Editing an antibody Fv against a Photobacterium PepSY domain-containing protein

The target was a PepSY domain-containing protein from Photobacterium, possibly a single domain of it.

Target sequence: MPVPTSVFVTAFLTVMAASTHSDYSCSTQPEETWVPMDQAREHLIQRGYHIRSFRKTRSNCYKLYGFNQEGKKVDVYFNPVDLSKVKERKNG

Starting Fv: VH: QVQLQESGAEVMKPGASVKISCKATGYTFTDYSMEWMKQRPGGGLEYIGEINPFSGKTYYNEKFKGKATFTADTSSNTAYMQLSSLTSEDSAVYYCARMDEYLAYWGQGTTLTVSS VL: DIELTQSPATLSVTPGDSVSLSCRASQSVSNFLHWYQQKSHEPPRLLIKYASTLMSGIPSRFSGSGSGTDFTLSINSVETEDFGMYFCGQDLNLPITFGGGTKLEIK

Structure prediction before any mutation:
């Protein structure tokens, strides 16, 4: 089945714009489905993190700044629904 | 906006103890660790340590273990530092500061004078 | 503990001069080196985070460079409001440590 040229061009431009100006997002799920912040903190402390800050981001992430179990600095973004790592910056 | 208000200046005798407070406003107190610094005359800054107000966990610079004790009261959004067994070496300005990835927000400082 | 050594201890300059302040770490701190300004009877003010990123509201005449062990704070065309103490601080490792400072004073 042929796909209309306008659909491909629109989709390509949308992908191009998303790629250059993308809204980074950890979750598309509504906030009522997220692990509550205090439970998330407790879970991450049990995982061995030393937390210096922990907050919600405008990109629907939980962001942790602190130290991991090995004592190395970490800057980690978590999916707030399941606390899976989405991104980790290794600048230290 | 984020504001850290420290308690007023203290004049103490050697051997006494003092408790300095740092009241936080303008942010969620339990989201960030609170750091403590000492600055003696001559300008040198020393890191004393930190407290996480959510967990109550502390870290003390080895130099200040036994000297400084941190607590936090989440009902009043206030961090505390107690200094014990004061000597003239404890005379300094003491700062609290909020940690995120960097120390952008500092209290106004508490001047402690220990003299006989 | 990571030692930070600042030089010179004092810079005496005329407004309009350009200056560079040095901070050297005893071991690599990567880019976890921050610059502070402190005026008399005030708390420190964060100027530059992560070696080179200006904080919001800091004039563009301030800049920072370096990584690892050697860092520089530069002030292009010093203004009268810039006189005071400058120090570096690292937070890669605990304990956090600070340099001894550089006093920028009017000639």
């Amino acid at each position: 089945m042929p796909v209309p040229t306008s659909v491909f061009v629109t989709a390509f431009l949308t992908v191009m714009a998303a790629s250059t100006h993308s809204d980074y997002s950890c979750s598309t799920q509504p906030e009522e489905t997220w692990v509550p912040m205090d439970q998330a903190r407790e879970h991450l402390i049990q995982r061995g993190y030393h937390i210096r800050s922990f907050r919600k981001t405008r990109s629907n992430c939980y962001k942790l700044y602190g130290f991991n179990q090995e004592g190395k600095k970490v800057d980690v973004y978590f999916n707030p629904v399941d606390l899976s790592k989405v991104k980790e910056r290794k600048n230290g | 906006q984020v504001q850290l208000q420290e308690s007023g200046a203290e004049v103490m005798k050697p051997g006494a103890s003092v408790k300095i407070s740092c009241k936080a406003t303008g942010y969620t107190f339990t989201d960030y660790s609170m750091e403590w610094m000492k600055q003696r005359p001559g300008g040198g800054l020393e890191y004393i340590g930190e407290i996480n107000p959510f967990s109550g966990k502390t870290y003390y610079n080895e130099k200040f273990k036994g000297k400084a004790t941190f607590t936090a009261d989440t009902s009043s959004n206030t961090a505390y530092m107690q200094l014990s067994s004061l000597t003239s070496e404890d005379s300094a300005v003491y700062y609290c500061a909020r940690m995120d990835e960097y120390l952008a927000y500092w209290g106004q400082g508490t001047t402690l004078t220990v003299s006989s | 503990d990571i030692e930070l050594t600042q030089s010179p201890a004092t810079l005496s300059v005329t407004p309009g001069d350009s200056v560079s302040l040095s901070c050297r770490a005893s071991q690599s701190v990567s880019n976890f080196l921050h610059w502070y300004q402190q005026k008399s009877h005030e708390p420190p003010r964060l100027l530059i985070k992560y070696a080179s990123t200006l904080m919001s509201g800091i004039p563009s005449r301030f800049s920072g460079s370096g990584s690892g062990t050697d860092f520089t704070l530069s002030i292009n065309s010093v203004e009268t409001e810039d006189f005071g103490m400058y120090f570096c601080g690292q937070d890669l490792n605990l304990p956090i440590t600070f340099g001894g400072g550089t006093k920028l004073e009017i000639k």

The site spanned a target helix bearing D38, R41, E42 and I45, strands bearing R52, S53, R55, K63, Y65, K73 and D75, and nearby loops. Binder residues are marked HC (heavy chain) or LC (light chain) and numbered sequentially along each chain. All structures were modelled, and their effects on binding were computed rather than measured. Each step edited the best design so far, called the parent, and was compared with it.

1. LC F32->Y, in CDR-L1, was predicted to be helpful. The ring still lay against target K73 and N91, and its new hydroxyl hydrogen-bonded to target D75. That bond may explain the gain, although several HC contacts also shifted. This design became the parent.

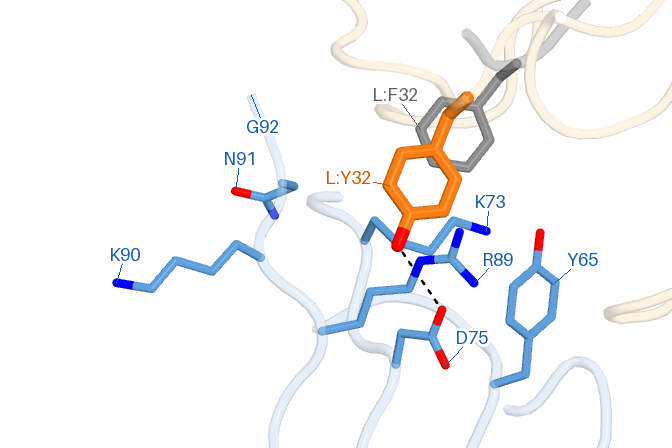
LC F32->Y near target K73, D75 and N91, with the old side chain gray, the new one orange and target residues blue. Each close-up shows one of several predicted models, with close polar atoms joined by dashes; the description keeps to bonds found in a majority of the models.

2. With HC F54->V, in CDR-H2, predicted affinity decreased. Phenylalanine had rested on the target helix across D38, R41, E42 and I45. Valine made no stable contact, probably being too short to reach that surface, and HC S55 also lost touch with target I45.

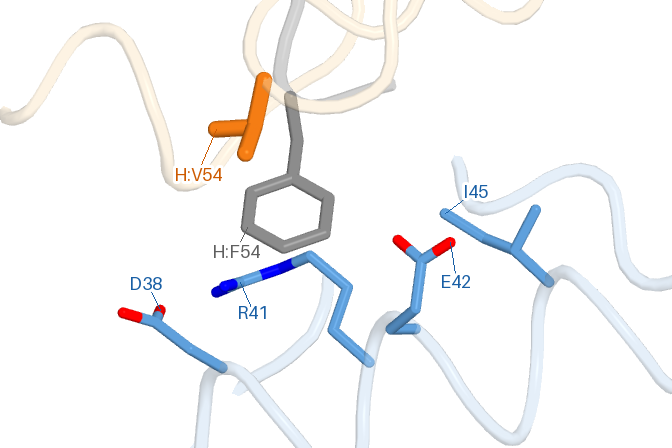
HC F54->V beside target D38, R41, E42 and I45.

3. HC S55->Y, also in CDR-H2, was expected to hurt. Serine had touched target I45; tyrosine kept that contact, packed against target E42 and hydrogen-bonded to it. These added contacts did not explain the poorer result.

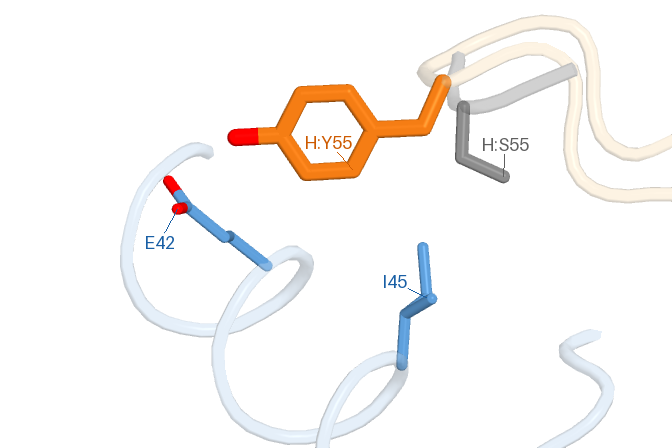
HC S55->Y beside target E42 and I45.

4. LC D91->S, in CDR-L3, was predicted to be very harmful. Aspartate had formed a salt bridge with target K73 and a hydrogen bond with target Y65, while its backbone also bonded to K73. The serine variant could not be placed reliably on the target, suggesting that the carboxylate helped anchor this loop.

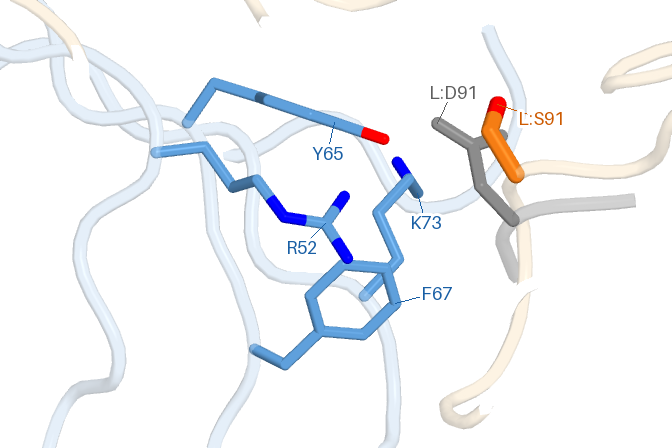
LC D91->S among target R52, Y65, F67 and K73.

5. LC L92->Y, in CDR-L3, left predicted affinity about the same. The backbone hydrogen bond to target K73 survived, and the ring added packing against target K72 and K73 without evident benefit. The parent kept its leucine.

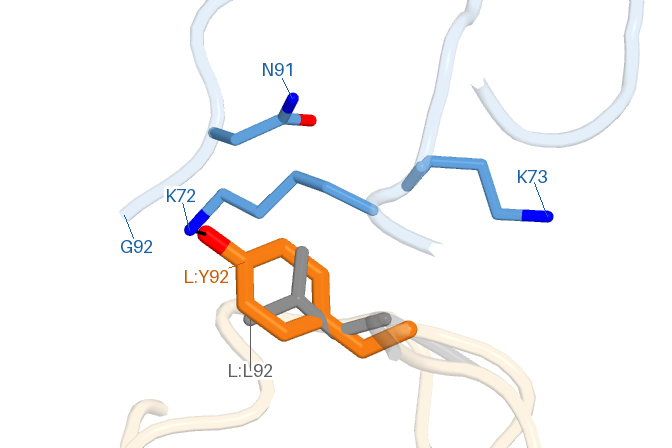
LC L92->Y near target K72, K73, N91 and G92.

6. Predicted affinity decreased sharply with HC E101->L, in CDR-H3. Glutamate had paired with target K63 and lain against Y65, though close to the like-charged target D75. The leucine variant had no dependable binding pose. The salt bridge was probably worth more than any relief from that repulsion.

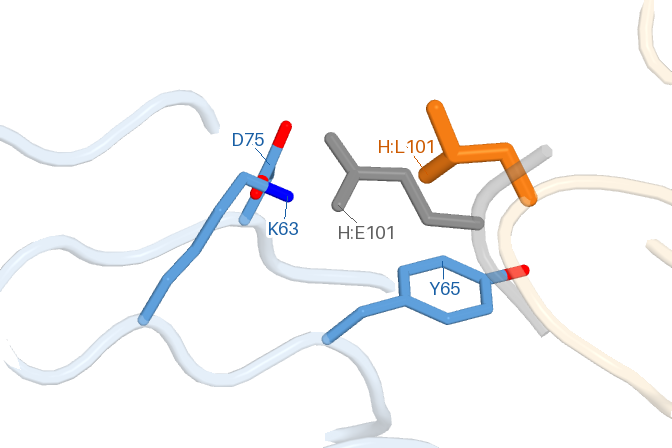
HC E101->L near target K63, Y65 and D75.

7. LC L92->M was predicted to be harmless but no improvement. The backbone bond to target K73 again persisted, and new contacts elsewhere, including a hydrogen bond from HC Y102 to target R55, brought no clear gain. A main-chain interaction would account for this position tolerating different side chains. The edit was not kept.

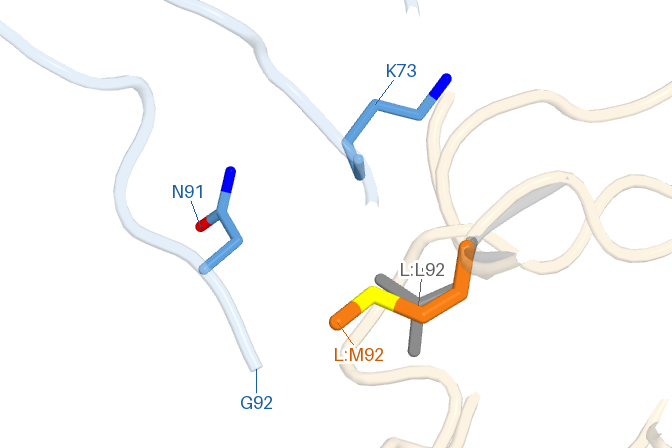
LC L92->M near target K73, N91 and G92.

8. The design with HC S33->W, in CDR-H1, was predicted to bind far worse. Serine had sat against target R52, with a hydrogen bond joining their backbones. With tryptophan, no trustworthy complex emerged; the bulky indole probably could not fit where the main chains came so close.

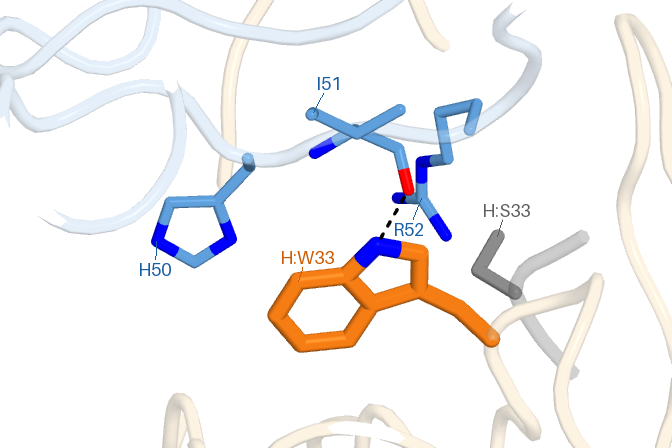
HC S33->W beside target H50, I51 and R52.

9. HC E50->R, in CDR-H2, was expected to reduce affinity greatly. Glutamate had packed against target R52 and formed a salt bridge with it. The variant's placement was uncertain, plausibly because the edit replaced an attractive pair with positive charges facing each other.

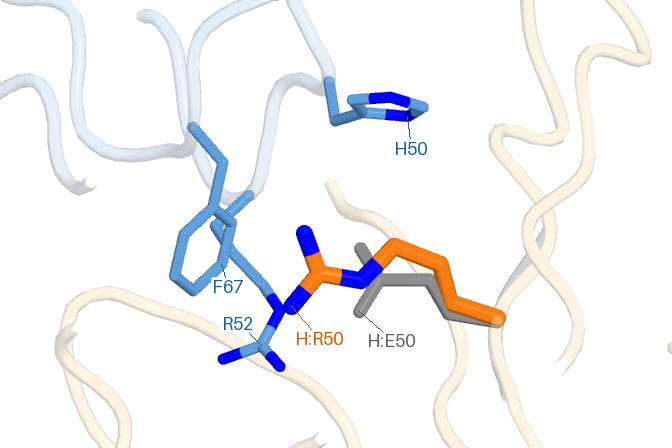
HC E50->R, with the variant laid onto the earlier design's pose, near target H50, R52 and F67.

10. LC N93->G, in CDR-L3, was expected to enhance affinity. Asparagine had only grazed target F67, G71 and K72, and glycine just brushed F67. Elsewhere, HC D31 regained a backbone bond with target F54, HC Y32 packed against target R55 and HC S33 bonded to the backbone of target R52, while some HC packing was lost. Glycine's flexibility may have let the Fv settle differently. This became the parent.

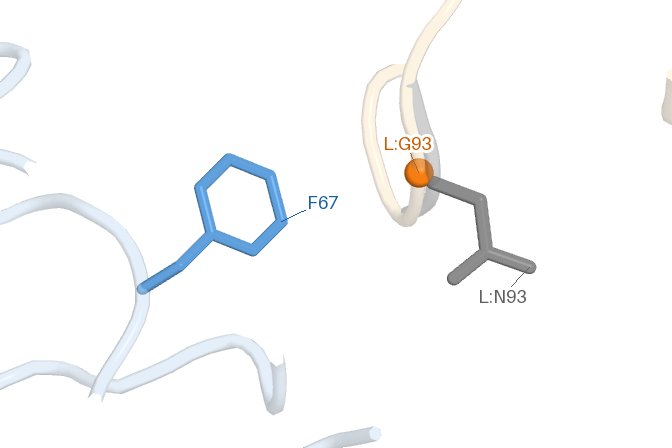
LC N93->G near target F67, with the old binder laid onto the new pose.

11. HC D100->E, in CDR-H3, was predicted to be very harmful. Aspartate had hydrogen-bonded to target S53 and formed a salt bridge with R55. Glutamate kept the bridge but merely touched S53, and LC D91 lost its bond to target Y65. With charge unchanged, the extra methylene seemed to have spoiled a close fit.

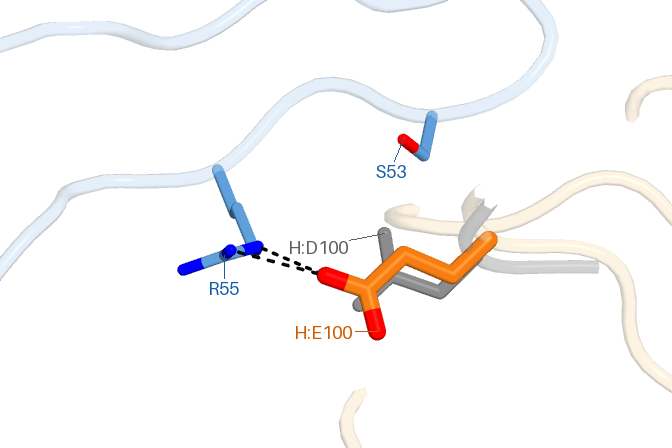
HC D100->E beside target S53 and R55.

12. For HC M99->Y, in CDR-H3, predicted affinity decreased steeply. Tyrosine packed against target R52 and Y65 as methionine had, and added a hydrogen bond to target K73. However, LC D91 lost its links to target R52 and Y65, and LC Y32 no longer touched Y65. The rigid ring may have crowded its neighbours, although those losses alone need not explain the drop.

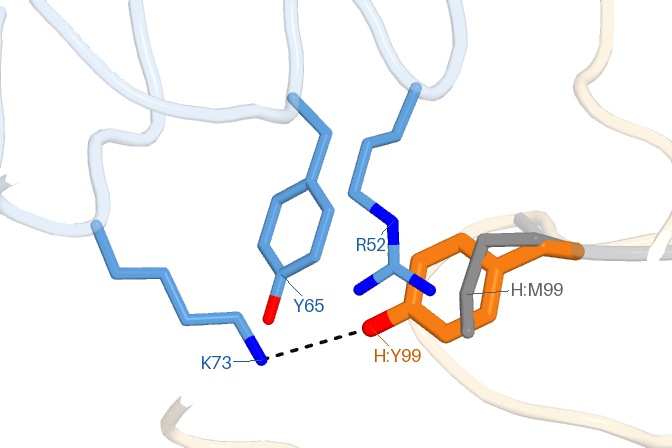
HC M99->Y among target R52, Y65 and K73.

13. LC P95->L, in CDR-L3, was expected to help. Neither residue made lasting contact with the target, but adjacent LC L94 gained packing against target H50 and a hydrogen bond from its backbone to target R52. Removing proline's constraint probably let the loop adjust. The gain came despite the same LC D91 and LC Y32 losses seen in step 12, so those contacts appeared dispensable. This became the parent.

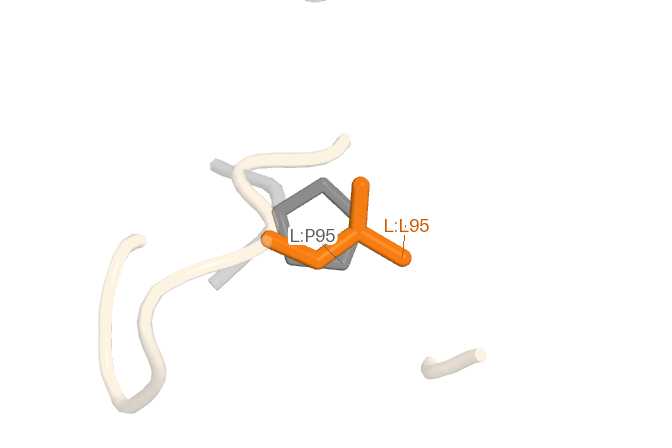
LC P95->L, with no target residue close enough to be drawn.

14. The HC E50->Y variant was predicted to bind worse. Tyrosine kept a hydrogen bond to target H50 and packed against H50 and R52, but gave up the salt bridge to R52. HC E35 paired with that arginine instead, while LC L94 lost its backbone bond to it. Together with step 9, this suggested that the acid belonged at HC position 50.

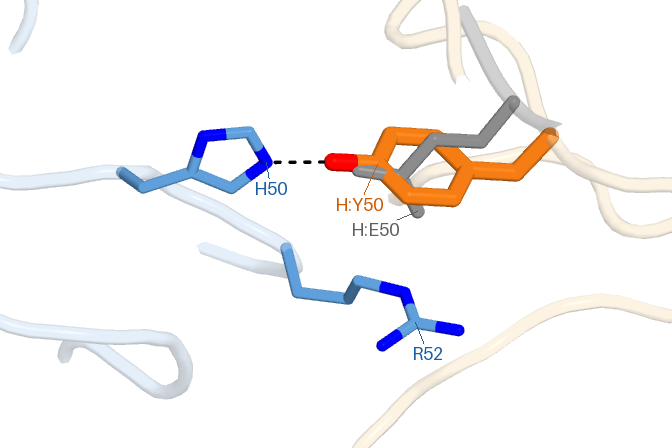
HC E50->Y beside target H50 and R52.

15. HC F54->D was expected to reduce affinity. Aspartate formed a salt bridge with target R41 but abandoned D38, E42 and I45, and HC D100 and HC E101 both lost their bridges to target R55. As with valine, a smaller side chain apparently could not replace the ring's broad coverage of the helix.

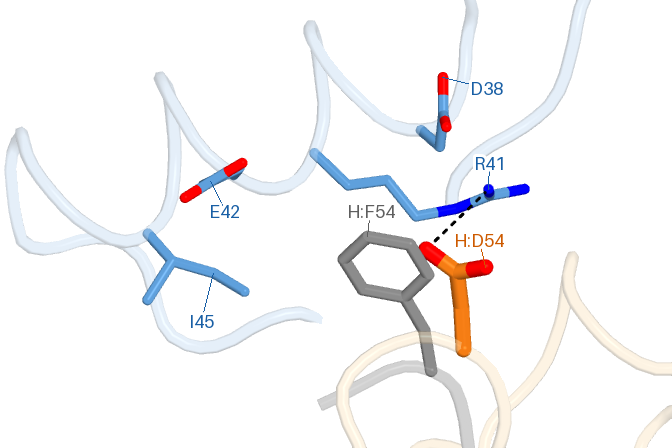
HC F54->D beside target D38, R41, E42 and I45.

16. HC E101->I was predicted to be harmful. In this parent, glutamate formed salt bridges with target R55 and K63; isoleucine retained only the packing against target Y65. The penalty was milder than leucine's on an earlier parent, but both results pointed to a need for negative charge here.

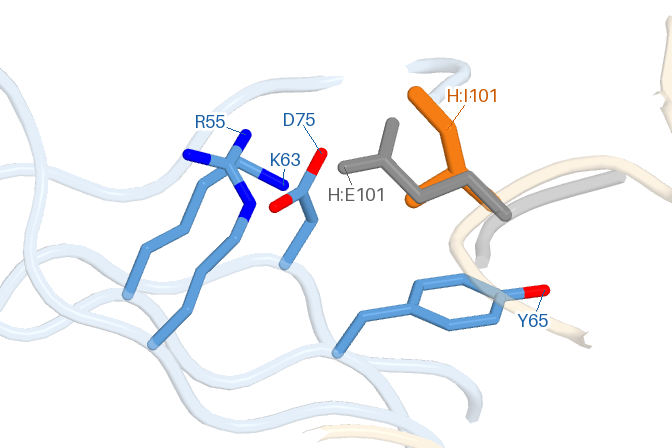
HC E101->I among target R55, K63, Y65 and D75.

17. HC D31->N, in CDR-H1, made little difference to predicted affinity. The salt bridge to target R41 became a hydrogen bond, the backbone bond to target F54 remained, and asparagine also packed against F54. A neutral polar group seemed sufficient, but the parent stayed unchanged.

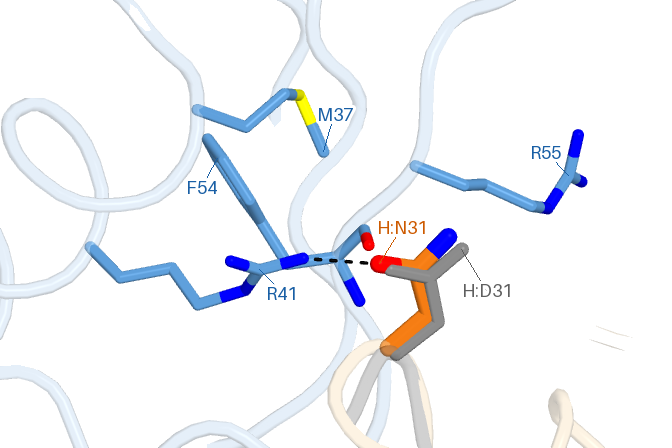
HC D31->N near target M37, R41, F54 and R55.

18. LC T53->S, in CDR-L2, was predicted to be neutral. Neither side chain engaged the target consistently, so losing a methyl group presumably mattered little. The edit was not carried forward.

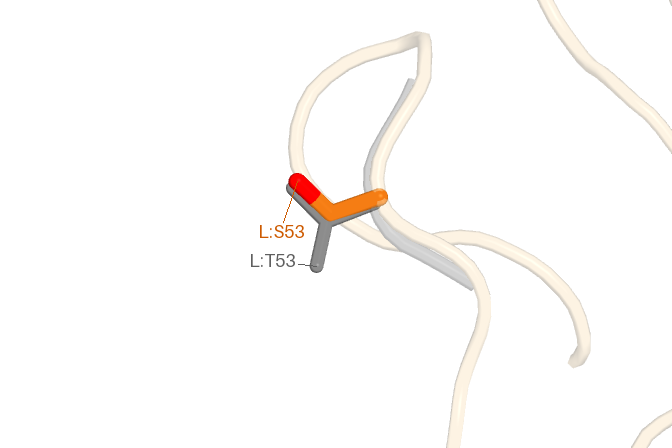
LC T53->S, with no target residue near enough to be shown.

The best design came from step 13 and carried LC F32->Y + LC N93->G + LC P95->L. It was predicted to bind far better than the starting Fv, with a confidently modelled interface.

Final Fv: VH: QVQLQESGAEVMKPGASVKISCKATGYTFTDYSMEWMKQRPGGGLEYIGEINPFSGKTYYNEKFKGKATFTADTSSNTAYMQLSSLTSEDSAVYYCARMDEYLAYWGQGTTLTVSS VL: DIELTQSPATLSVTPGDSVSLSCRASQSVSNYLHWYQQKSHEPPRLLIKYASTLMSGIPSRFSGSGSGTDFTLSINSVETEDFGMYFCGQDLGLLITFGGGTKLEIK

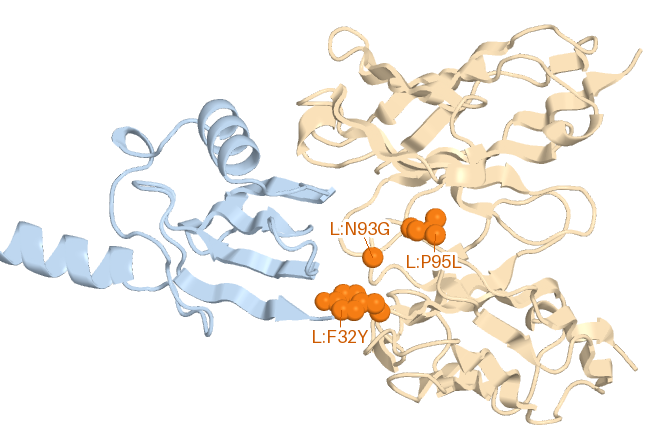
The whole final complex, with the target pale blue, the binder pale orange and side chains that differ from the start as orange spheres.

Overall, the predictions favored acids facing the target's basic strand residues: HC E50 for R52, HC D100 for S53 and R55, HC E101 for R55 and K63, and LC D91 near K73. They also favored the aromatic HC F54 over the helix, a small HC S33 against the target backbone, and a flexible HC M99 against target R52. Tyrosine was preferred at LC position 32, although its bond to target D75 was absent from the final model. Glycine and leucine on either side of LC L94 appeared to help indirectly, while LC L92, HC D31 and LC T53 tolerated the replacements tried.

The changes to avoid, by these predictions, were removing or reversing those anchoring charges, lengthening HC D100, shrinking HC F54, and putting large rings at HC positions 33, 55 or 99, even where a ring offered a new hydrogen bond.